The target is a HEPN domain protein from the Patescibacteria group.

Target sequence: MTEKETRGAVKYWEITAKRDYDTMLGLFKIKRYPESLFFGHIVLEKTLKGLVVQETGEQAPFTHDLIRLAKLTKISLNKNELDLLKTISAFNIRARYPEQKLKLYKICTEKYTKDKLEKITKLYKSLCQNQKQ

Starting nanobody, numbered sequentially along the chain: QVQLQESGGGLVQPGGSLRLSCAASGFTLSTIDMRWYRQAPGEEREFVAFIVSLLDTTNYADSVKGRFTISRDNGKNTLYLQMNSLKPEDTAVYFCVADLPGLTRSWGQGTQVTVSS

Structure prediction before any mutation:
């Protein structure tokens, strides 16, 4: 991609990630806990895709695999951050089946959801520090 | 119009404490992610702390963790940074920062903190 096309693609991912971050927090406020965590996955995915475009100068791959995206950014993540990406990836898969979705309502208490959102927010803001402006 | 005004800086001895204040106007502070940054002479601006609007989750740079506390008083629309066990390395201009919608950041003018014998 050209330099102009690369900057445009990076901005697309950054802006849409911020909008979804605001949505994630709003969903938590209205007690939609599984939905909030699902948006947490989307926030990290879009943020990582923007960083992939910034690193490679190429379009981000069409994937929901957060670990693959993280590797393409060449940003070093610690063990806790990698474990978070693995945990959050599971919510996307479980939403495919109605029975699994109902089980998510039981798992996603306020305390569980807040704990995960705190970790997601810290990682999101840390990744944002790697964005060039 | 969004405005941020820092205060509470000054000269303090090593091991001392200061509390910085940031008065916000033009927006409701509780609804916006807020940050503190600092800039030492000849250096780039450095992240210090943030507080998330709805979760009240806080995070700190490793260099200040355990010594600094970010907080806010929504009734006064004011952000705080409590700085304890201050070191000469903490000498900097400290900035209050608001993460506004649309990837827009608003910065205060800064307040000087000097830690010296």
């Amino acid at each position: 991609m050209t330099e102009k096309e690369t900057r445009g693609a990076v901005k697309y991912w950054e802006i849409t990630a911020k909008r979804d971050y605001d949505t994630m927090l709003g969903l938590f406020k209205i007690k939609r806990y599984p939905e909030s965590l699902f948006f947490g996955h989307i926030v990290l995915e879009k943020t990582l895709k923007g960083l992939v475009v910034q690193e490679t100068g190429e379009q981000a791959p069409f994937t929901h695999d957060l670990i693959r995206l993280a590797k393409l950014t060449k940003i070093s993540l610690n063990k806790n951050e990698l474990d978070l990406l693995k945990t959050i990836s599971a919510f996307n898969i479980r939403a495919r089946y109605p029975e699994q979705k109902l089980k998510l309502y039981k798992i996603c208490t306020e305390k569980y959801t807040k704990d995960k959102l705190e970790k997601i927010t810290k990682l999101y803001k840390s990744l944002c520090q790697n964005q060039k402006q | 119009q969004v405005q941020l005004q820092e205060s509470g800086g000054g000269l303090v001895q090593p091991g001392g404490s200061l509390r910085l204040s940031c008065a916000a106007s033009g927006f409701t502070l509780s609804t916006i992610d807020m940050r503190w940054y600092r800039q030492a002479p000849g250096e780039e601006r450095e992240f210090v702390a943030f507080i998330v609007s709805l979760l009240d989750t806080t995070n700190y740079a490793d260099s200040v963790k355990g010594r600094f506390t970010i907080s806010r008083d929504n009734g006064k629309n004011t952000l705080y940074l409590q700085m304890n066990s201050l070191k000469p390395e903490d000498t900097a201009v400290y900035f209050c920062v608001a993460d506004l919608p649309g990837l827009t950041r608003s910065w205060g003018q800064g307040t000087q903190v000097t830690v010296s014998s």

Every structure and outcome here is computed rather than measured, with each effect drawn from a comparison of modelled interfaces.

What happens when the binder takes three substitutions in CDR2: S53R, L55A and T58I?

Prediction: The mutant underperforms the starting design by a wide margin in silico. Binder Leu55 originally rests against target Leu25, Phe28, Leu117 and Glu118, while Ser53 and Thr58 only graze the surface. Alanine would cover little of that largely hydrophobic patch, but the mutant has no reliable modelled placement, and the three effects cannot be separated. The starting design remains the incumbent, the one to be built on until a mutant beats it.

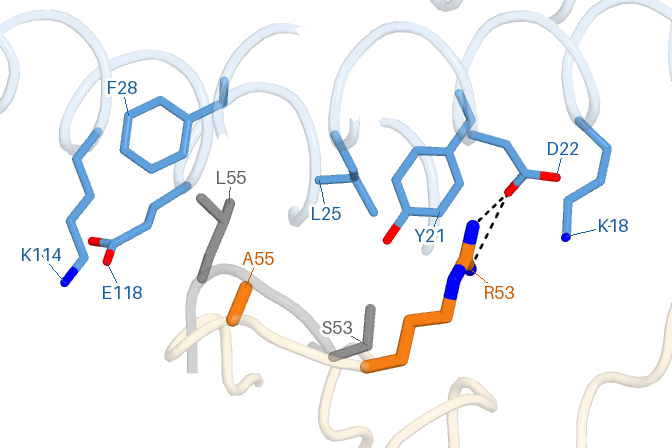
L55A and S53R, with old side chains in gray, new ones in orange, and target residues including Leu25, Phe28 and Glu118 in blue. These views use one predicted model apiece and draw its polar contacts as dashes; the description keeps to bonds found in a majority of the models.

Does removing a CDR3 side chain with L100G matter?

Prediction: It is predicted to be harmless, with no real gain, so the incumbent stays. Leucine and glycine alike only brush target Lys18, which suggests that this side chain contributes little here.

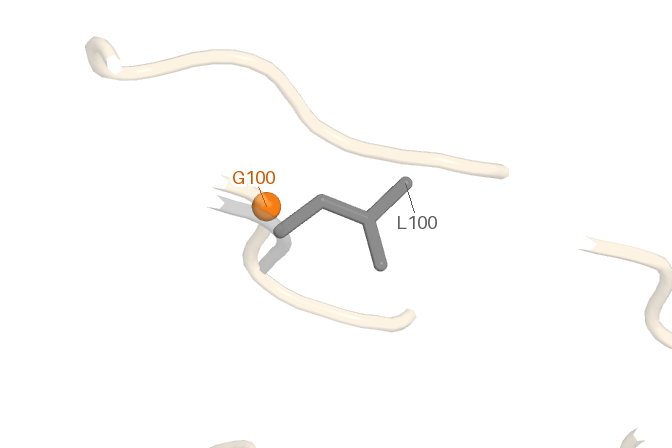
L100G, with no target residue near enough to be drawn.

What if F50L and V52L put leucine at two CDR2 positions?

Prediction: The pair is expected to be very harmful. In the incumbent, Phe50 lies against target Lys122 and Lys125, and Val52 against target Leu25 and Thr121. The mutant cannot be placed with confidence. Since both positions stay hydrophobic, shape may matter as much as oiliness.

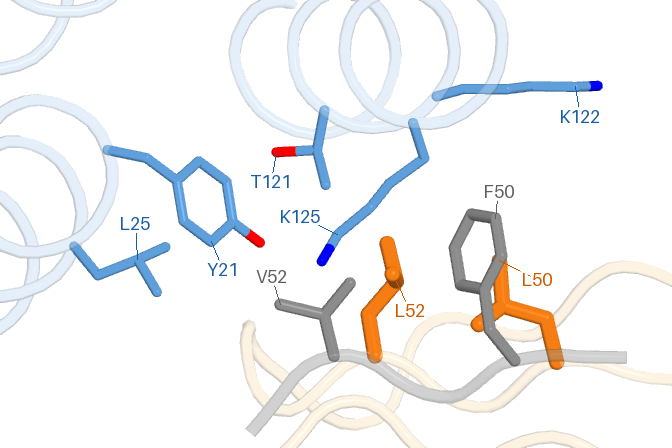
V52L and F50L beside target Leu25, Thr121, Lys122 and Lys125.

How does the binder fare with D33W, T57N and L103Y, one substitution in each CDR?

Prediction: It underperforms severely in silico. Binder Asp33 ordinarily forms a hydrogen bond to target Tyr21 and a salt bridge to Lys125. Binder Thr57 hydrogen-bonds to target Glu118, and binder Leu103 sits against target Glu14, Ile15 and Lys18. Tryptophan cannot supply that salt bridge, but without a dependable mutant structure this is only one possible cause.

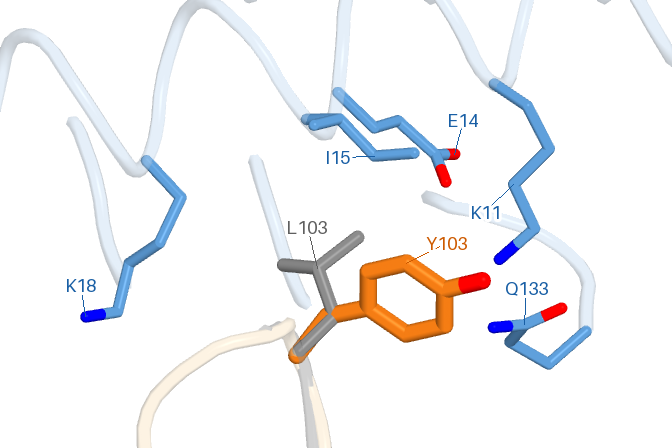
L103Y, laid onto the earlier design's pose, near target Glu14, Ile15 and Lys18.

Does R35K, trading one positive side chain for another in CDR1, make a difference?

Prediction: The substitution is neutral in silico and is not kept. Either residue puts a positive charge near target Lys125, so any repulsion presumably persists.

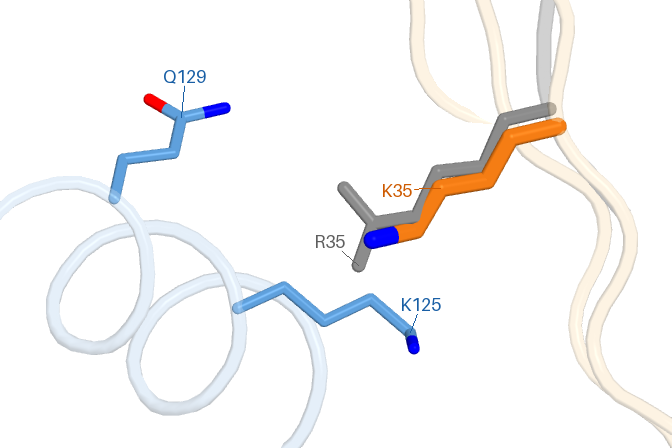
R35K near target Lys125 and Gln129.

What about moving a single side-chain branch in CDR2, with L54I?

Prediction: This mutant outperforms the incumbent in silico and takes its place. Isoleucine touches the same target residues as leucine, Leu25 and Lys29, so the contacts alone do not explain the gain. Branching closer to the backbone may steady the loop or improve its fit.

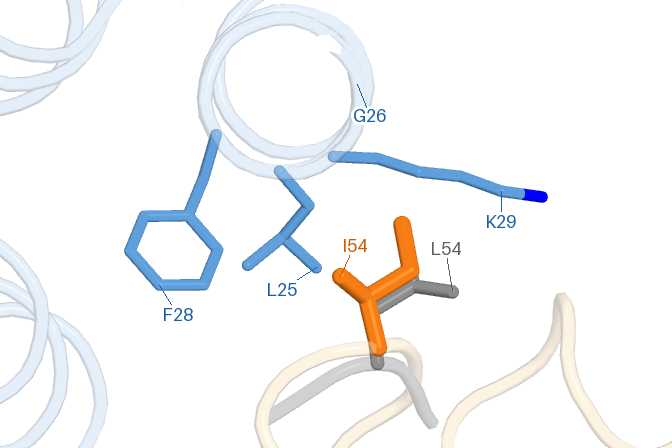
L54I beside target Leu25, Phe28 and Lys29.

With Ile54 in place, what comes of F50L in CDR2 and D99T in CDR3?

Prediction: The combination is predicted to do considerable harm. Binder Leu50 still reaches target Lys125, but the salt bridge from binder Asp99 to that lysine disappears, and threonine merely skims target Lys18. Binder Val52 also parts from target Leu25, and Thr57 loses its hydrogen bond to target Glu118, although binder Leu55 gains contact there. The cost may therefore be spread across the interface.

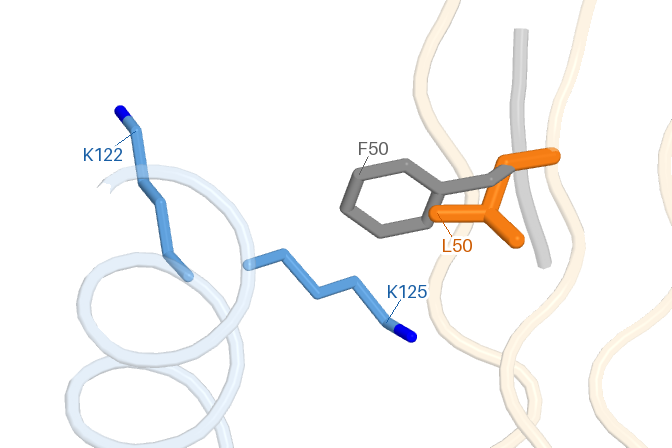
F50L beside target Lys122 and Lys125.

Suppose CDR2 receives I54Y and T57V, and CDR3 receives L103V. What follows?

Prediction: The mutant heavily underperforms in silico, and its position on the target is uncertain. Valine lacks the hydroxyl that binder Thr57 offers target Glu118. Tyrosine adds bulk where binder Ile54 meets target Leu25 and Lys29, while Val103 has less reach toward target Glu14, Ile15 and Lys18. Any of these could contribute.

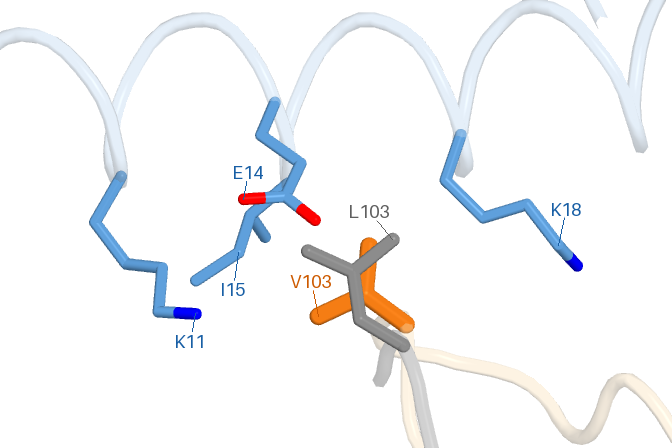
L103V near target Lys11, Glu14, Ile15 and Lys18.

What is the effect of F50L and V52I together with a new CDR3 charge, L103R?

Prediction: The set is computed to be very harmful. Binder Arg103 makes a salt bridge to target Glu14 and a hydrogen bond to target Gln133, but gives up leucine's packing against target Glu14, Ile15 and Lys18. Binder Leu50 retains target Lys125, while Ile52 keeps target Thr121 and loses Leu25. The new polar contacts apparently cannot offset the other changes.

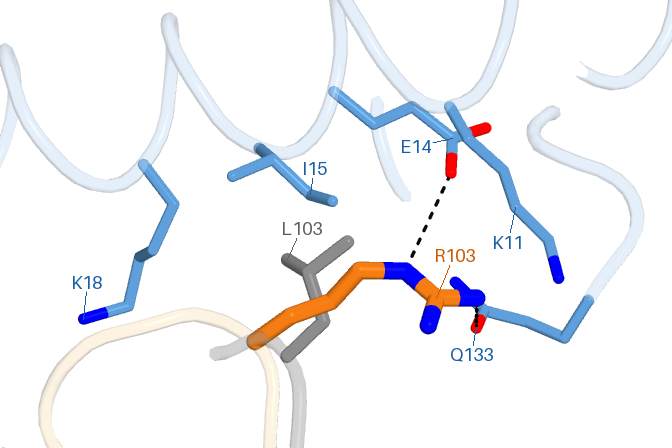
L103R with target Glu14, Ile15, Lys18 and Gln133.

How do three consecutive CDR2 substitutions, V52T, S53A and I54L, play out?

Prediction: They leave the mutant underperforming badly in silico, with no trustworthy pose. Threonine brings a hydroxyl to where binder Val52 meets target Leu25 and Thr121, which could be costly in a nonpolar contact. I54L undoes the earlier gain, and binder Ser53 has only a glancing contact with target Leu25 to lose. Their separate shares are unknown.

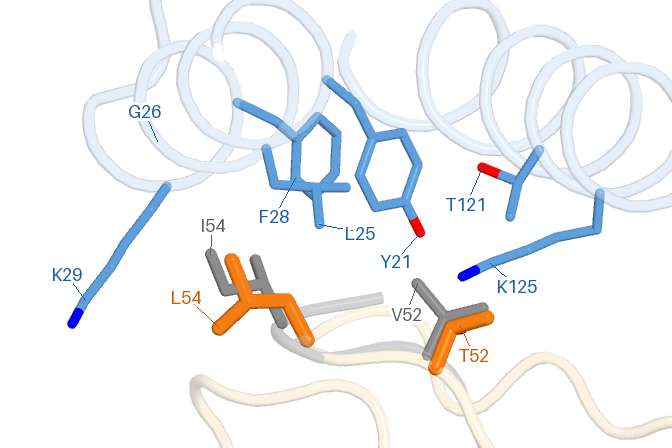
V52T and I54L near target Leu25, Lys29 and Thr121.

And if D33E in CDR1 accompanies D99G and L103F in CDR3?

Prediction: Substantial harm is expected. Both binder aspartates form salt bridges to target Lys125, and this mutant lengthens one and removes the other. It also puts a ring where binder Leu103 fits against target Glu14, Ile15 and Lys18. Disturbed charge pairing is plausible, though the modelled complex is too uncertain to show it.

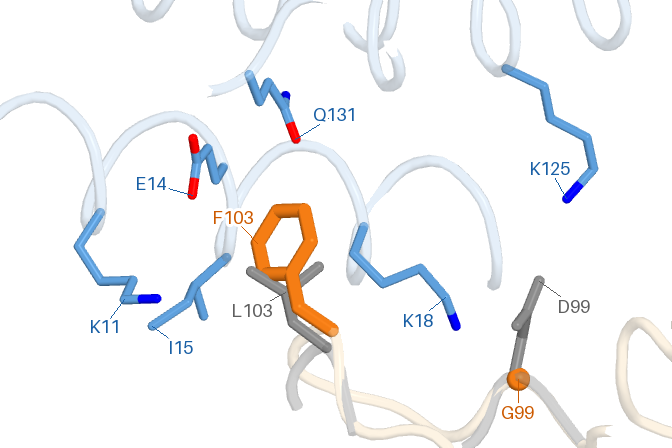
L103F and D99G, laid onto the earlier design's pose, with target Glu14, Ile15, Lys18 and Lys125.

Where do S53K and I54Q in CDR2, plus P101I in CDR3, leave the design?

Prediction: It greatly underperforms the incumbent in silico. Binder Lys53 gains a salt bridge to target Asp22 and leans on Leu25, but approaches the positive charge of target Lys18. Binder Gln54 loses isoleucine's packing against target Leu25 and Lys29, and Ile101 makes no lasting contact. Despite new contacts with target Lys122 and Gln129, hydrogen bonds to target Lys114 and Glu118 vanish, suggesting that CDR2 sits differently.

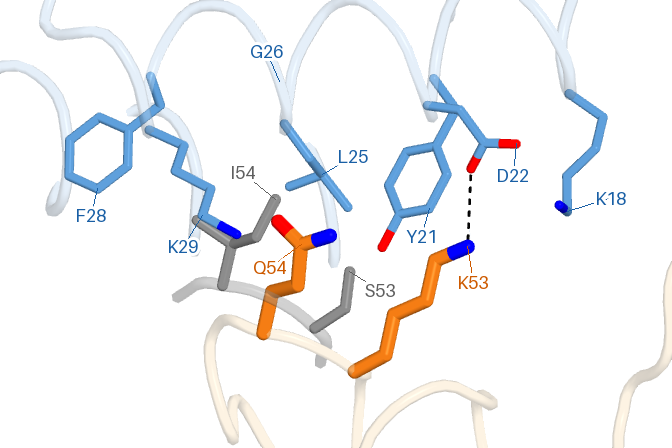
I54Q and S53K near target Lys18, Asp22, Leu25 and Lys29.

What does T57D do on its own in CDR2?

Prediction: This single substitution is predicted to be very harmful. Binder Thr57 hydrogen-bonds to target Glu118. Aspartate stays against that glutamate but replaces the bond with two neighboring negative charges, the likely source of the penalty.

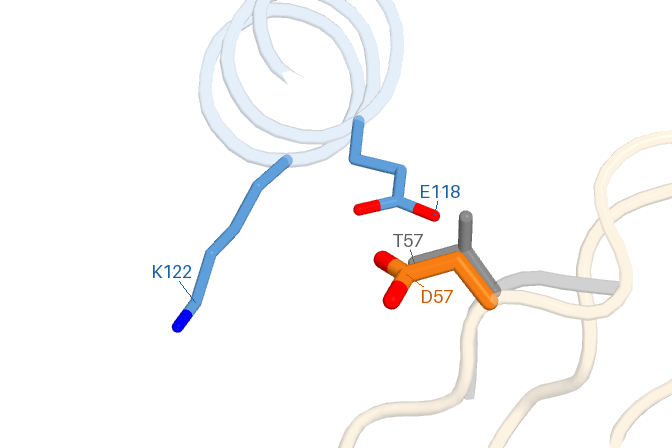
T57D beside target Glu118 and Lys122.

What results from F50W in CDR2 paired with L103I in CDR3?

Prediction: The pair is predicted to be helpful, and both substitutions enter the incumbent. Binder Trp50 spans target Lys122 and Lys125, whereas phenylalanine in the preceding incumbent reaches only Lys125. A broad ring may suit the long hydrocarbon stems of these lysines. Binder Ile103 preserves contact with target Glu14, Ile15 and Lys18, and Leu55 regains target Glu118. Neither substitution can be credited alone.

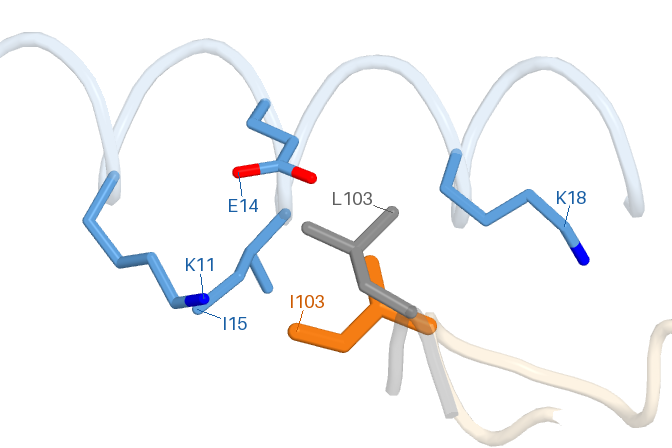
L103I beside target Lys11, Glu14, Ile15 and Lys18.

How does the same leucine-to-isoleucine exchange fare nearby, as L100I?

Prediction: It underperforms in silico and is dropped. In this incumbent, the backbone of Leu100 hydrogen-bonds to target Lys18, whereas isoleucine has no stable contact. Binder Pro101 picks up target Asp22, but Asp99 loses its salt bridge to target Lys125, and Ile103 leaves target Ile15 and Lys18. Branching near the backbone may reshape CDR3.

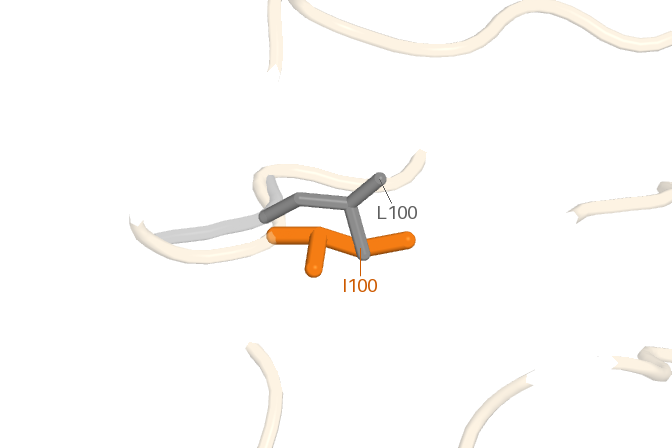
L100I, with no target residue within drawing distance.

What if W50F restores phenylalanine while CDR3 takes G102D and I103G?

Prediction: The mutant is expected to be harmful to the interface. Binder Phe50 keeps target Lys125 but loses Lys122. The backbone hydrogen bonds from binder Gly102 to target Lys18 and Asp22 disappear, and Gly103 only grazes target Lys18. All three sites give up contacts, so each may bear part of the cost.

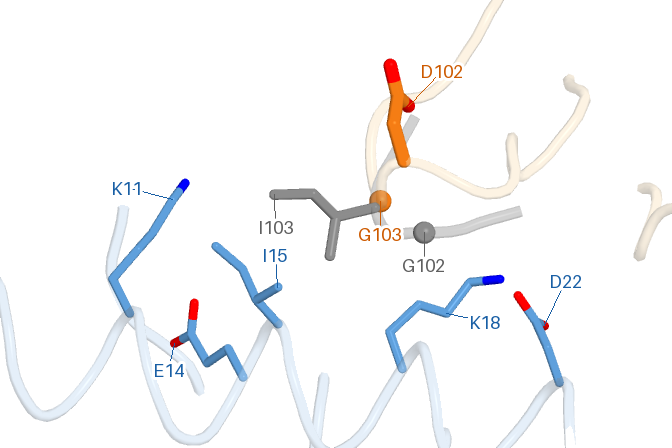
I103G and G102D near target Glu14, Ile15, Lys18 and Asp22.

How does the design respond to R35Y, T58V and D99E, spread across the three CDRs?

Prediction: It outperforms the incumbent in silico, and all three substitutions are carried forward. Binder Tyr35 hydrogen-bonds to target Lys125, where arginine presented a like charge. Binder Glu99 gives up aspartate's salt bridge to that lysine and rests against target Lys18. Binder position 58 has no steady contact either way, and Leu55 slips off target Glu118. Relief of repulsion is an appealing explanation, but R35Y is not tested alone.

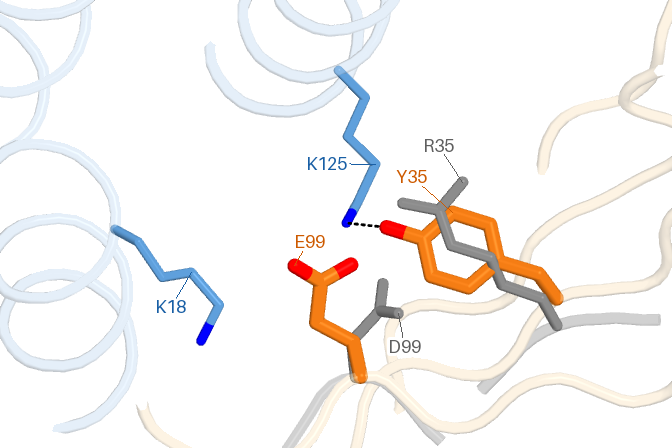
D99E and R35Y with target Lys18 and Lys125.

What happens when L55V in CDR2 is combined with L100I in CDR3?

Prediction: The mutant underperforms sharply in silico, so the incumbent stands. Binder Val55 touches target Phe28, Leu117 and Glu118, but loses target Leu25 and the backbone hydrogen bond to Lys114. Binder Ile100 again lacks a stable contact, Ile103 leaves target Lys11 and Ile15, and Val52 shifts from target Leu25 to Thr121. A new salt bridge from binder Asp56 to target Lys114 seems too little to compensate. Since L100I was harmful alone in an earlier incumbent, L55V may not be solely responsible.

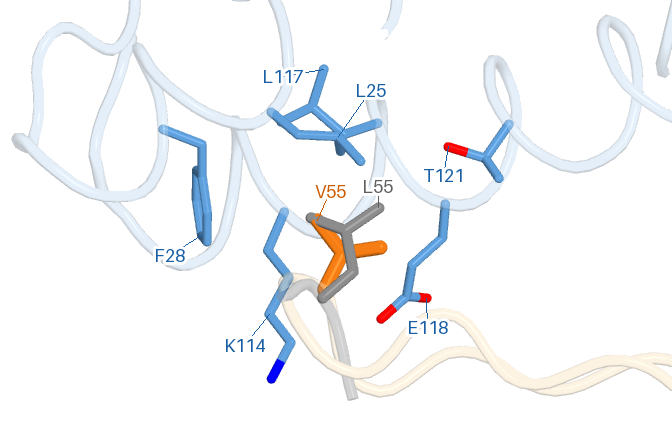
L55V among target Leu25, Phe28, Lys114, Leu117 and Glu118.

The best design overall carries R35Y, F50W, L54I, T58V, D99E and L103I. It far outperforms the starting nanobody in silico, and its interface is predicted with confidence.

Final sequence: QVQLQESGGGLVQPGGSLRLSCAASGFTLSTIDMYWYRQAPGEEREFVAWIVSILDTVNYADSVKGRFTISRDNGKNTLYLQMNSLKPEDTAVYFCVAELPGITRSWGQGTQVTVSS

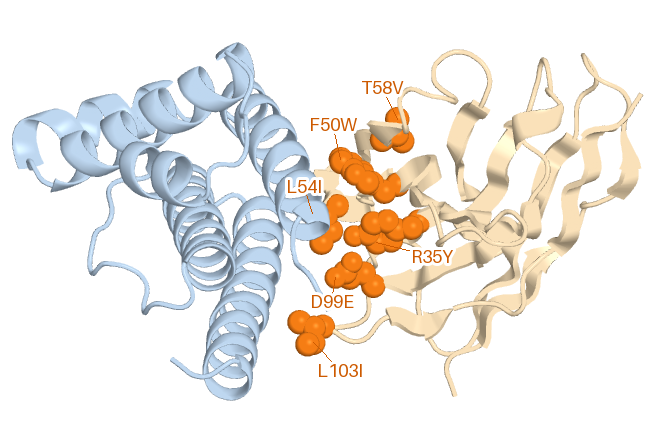
The whole final complex, with the target in pale blue, the binder in pale orange, and side chains that differ from the start as orange spheres.

What, then, does this target want from a binder? The predictions favor closely fitting hydrophobic side chains on its helices. Binder Val52, Ile54 and Leu55 gather around target Leu25, with Leu55 also covering target Phe28 and Leu117 and bonding through its backbone to Lys114. Binder Trp50 lays a broad ring across target Thr121, Lys122 and Lys125, and binder Ile103 covers target Lys11, Glu14, Ile15 and Lys18.

Around that packing, they favor compatible polar groups: binder Asp33 for target Tyr21 and Lys125, a neutral hydrogen-bonding Tyr35 for the same lysine, and an uncharged Thr57 beside target Glu118. In CDR3, Glu99 and the backbone of Gly102 meet target Lys18.

The clearest things to avoid are aspartate at binder position 57 and isoleucine at 100, each predicted to be harmful alone. Combined substitutions argue more tentatively against leucine at 50, shortening Leu55, or making positions 52, 54 and 103 polar. Each mutant that gains a salt bridge while giving up established packing fares much worse in silico, so the predictions favor preserving the fit before adding charge.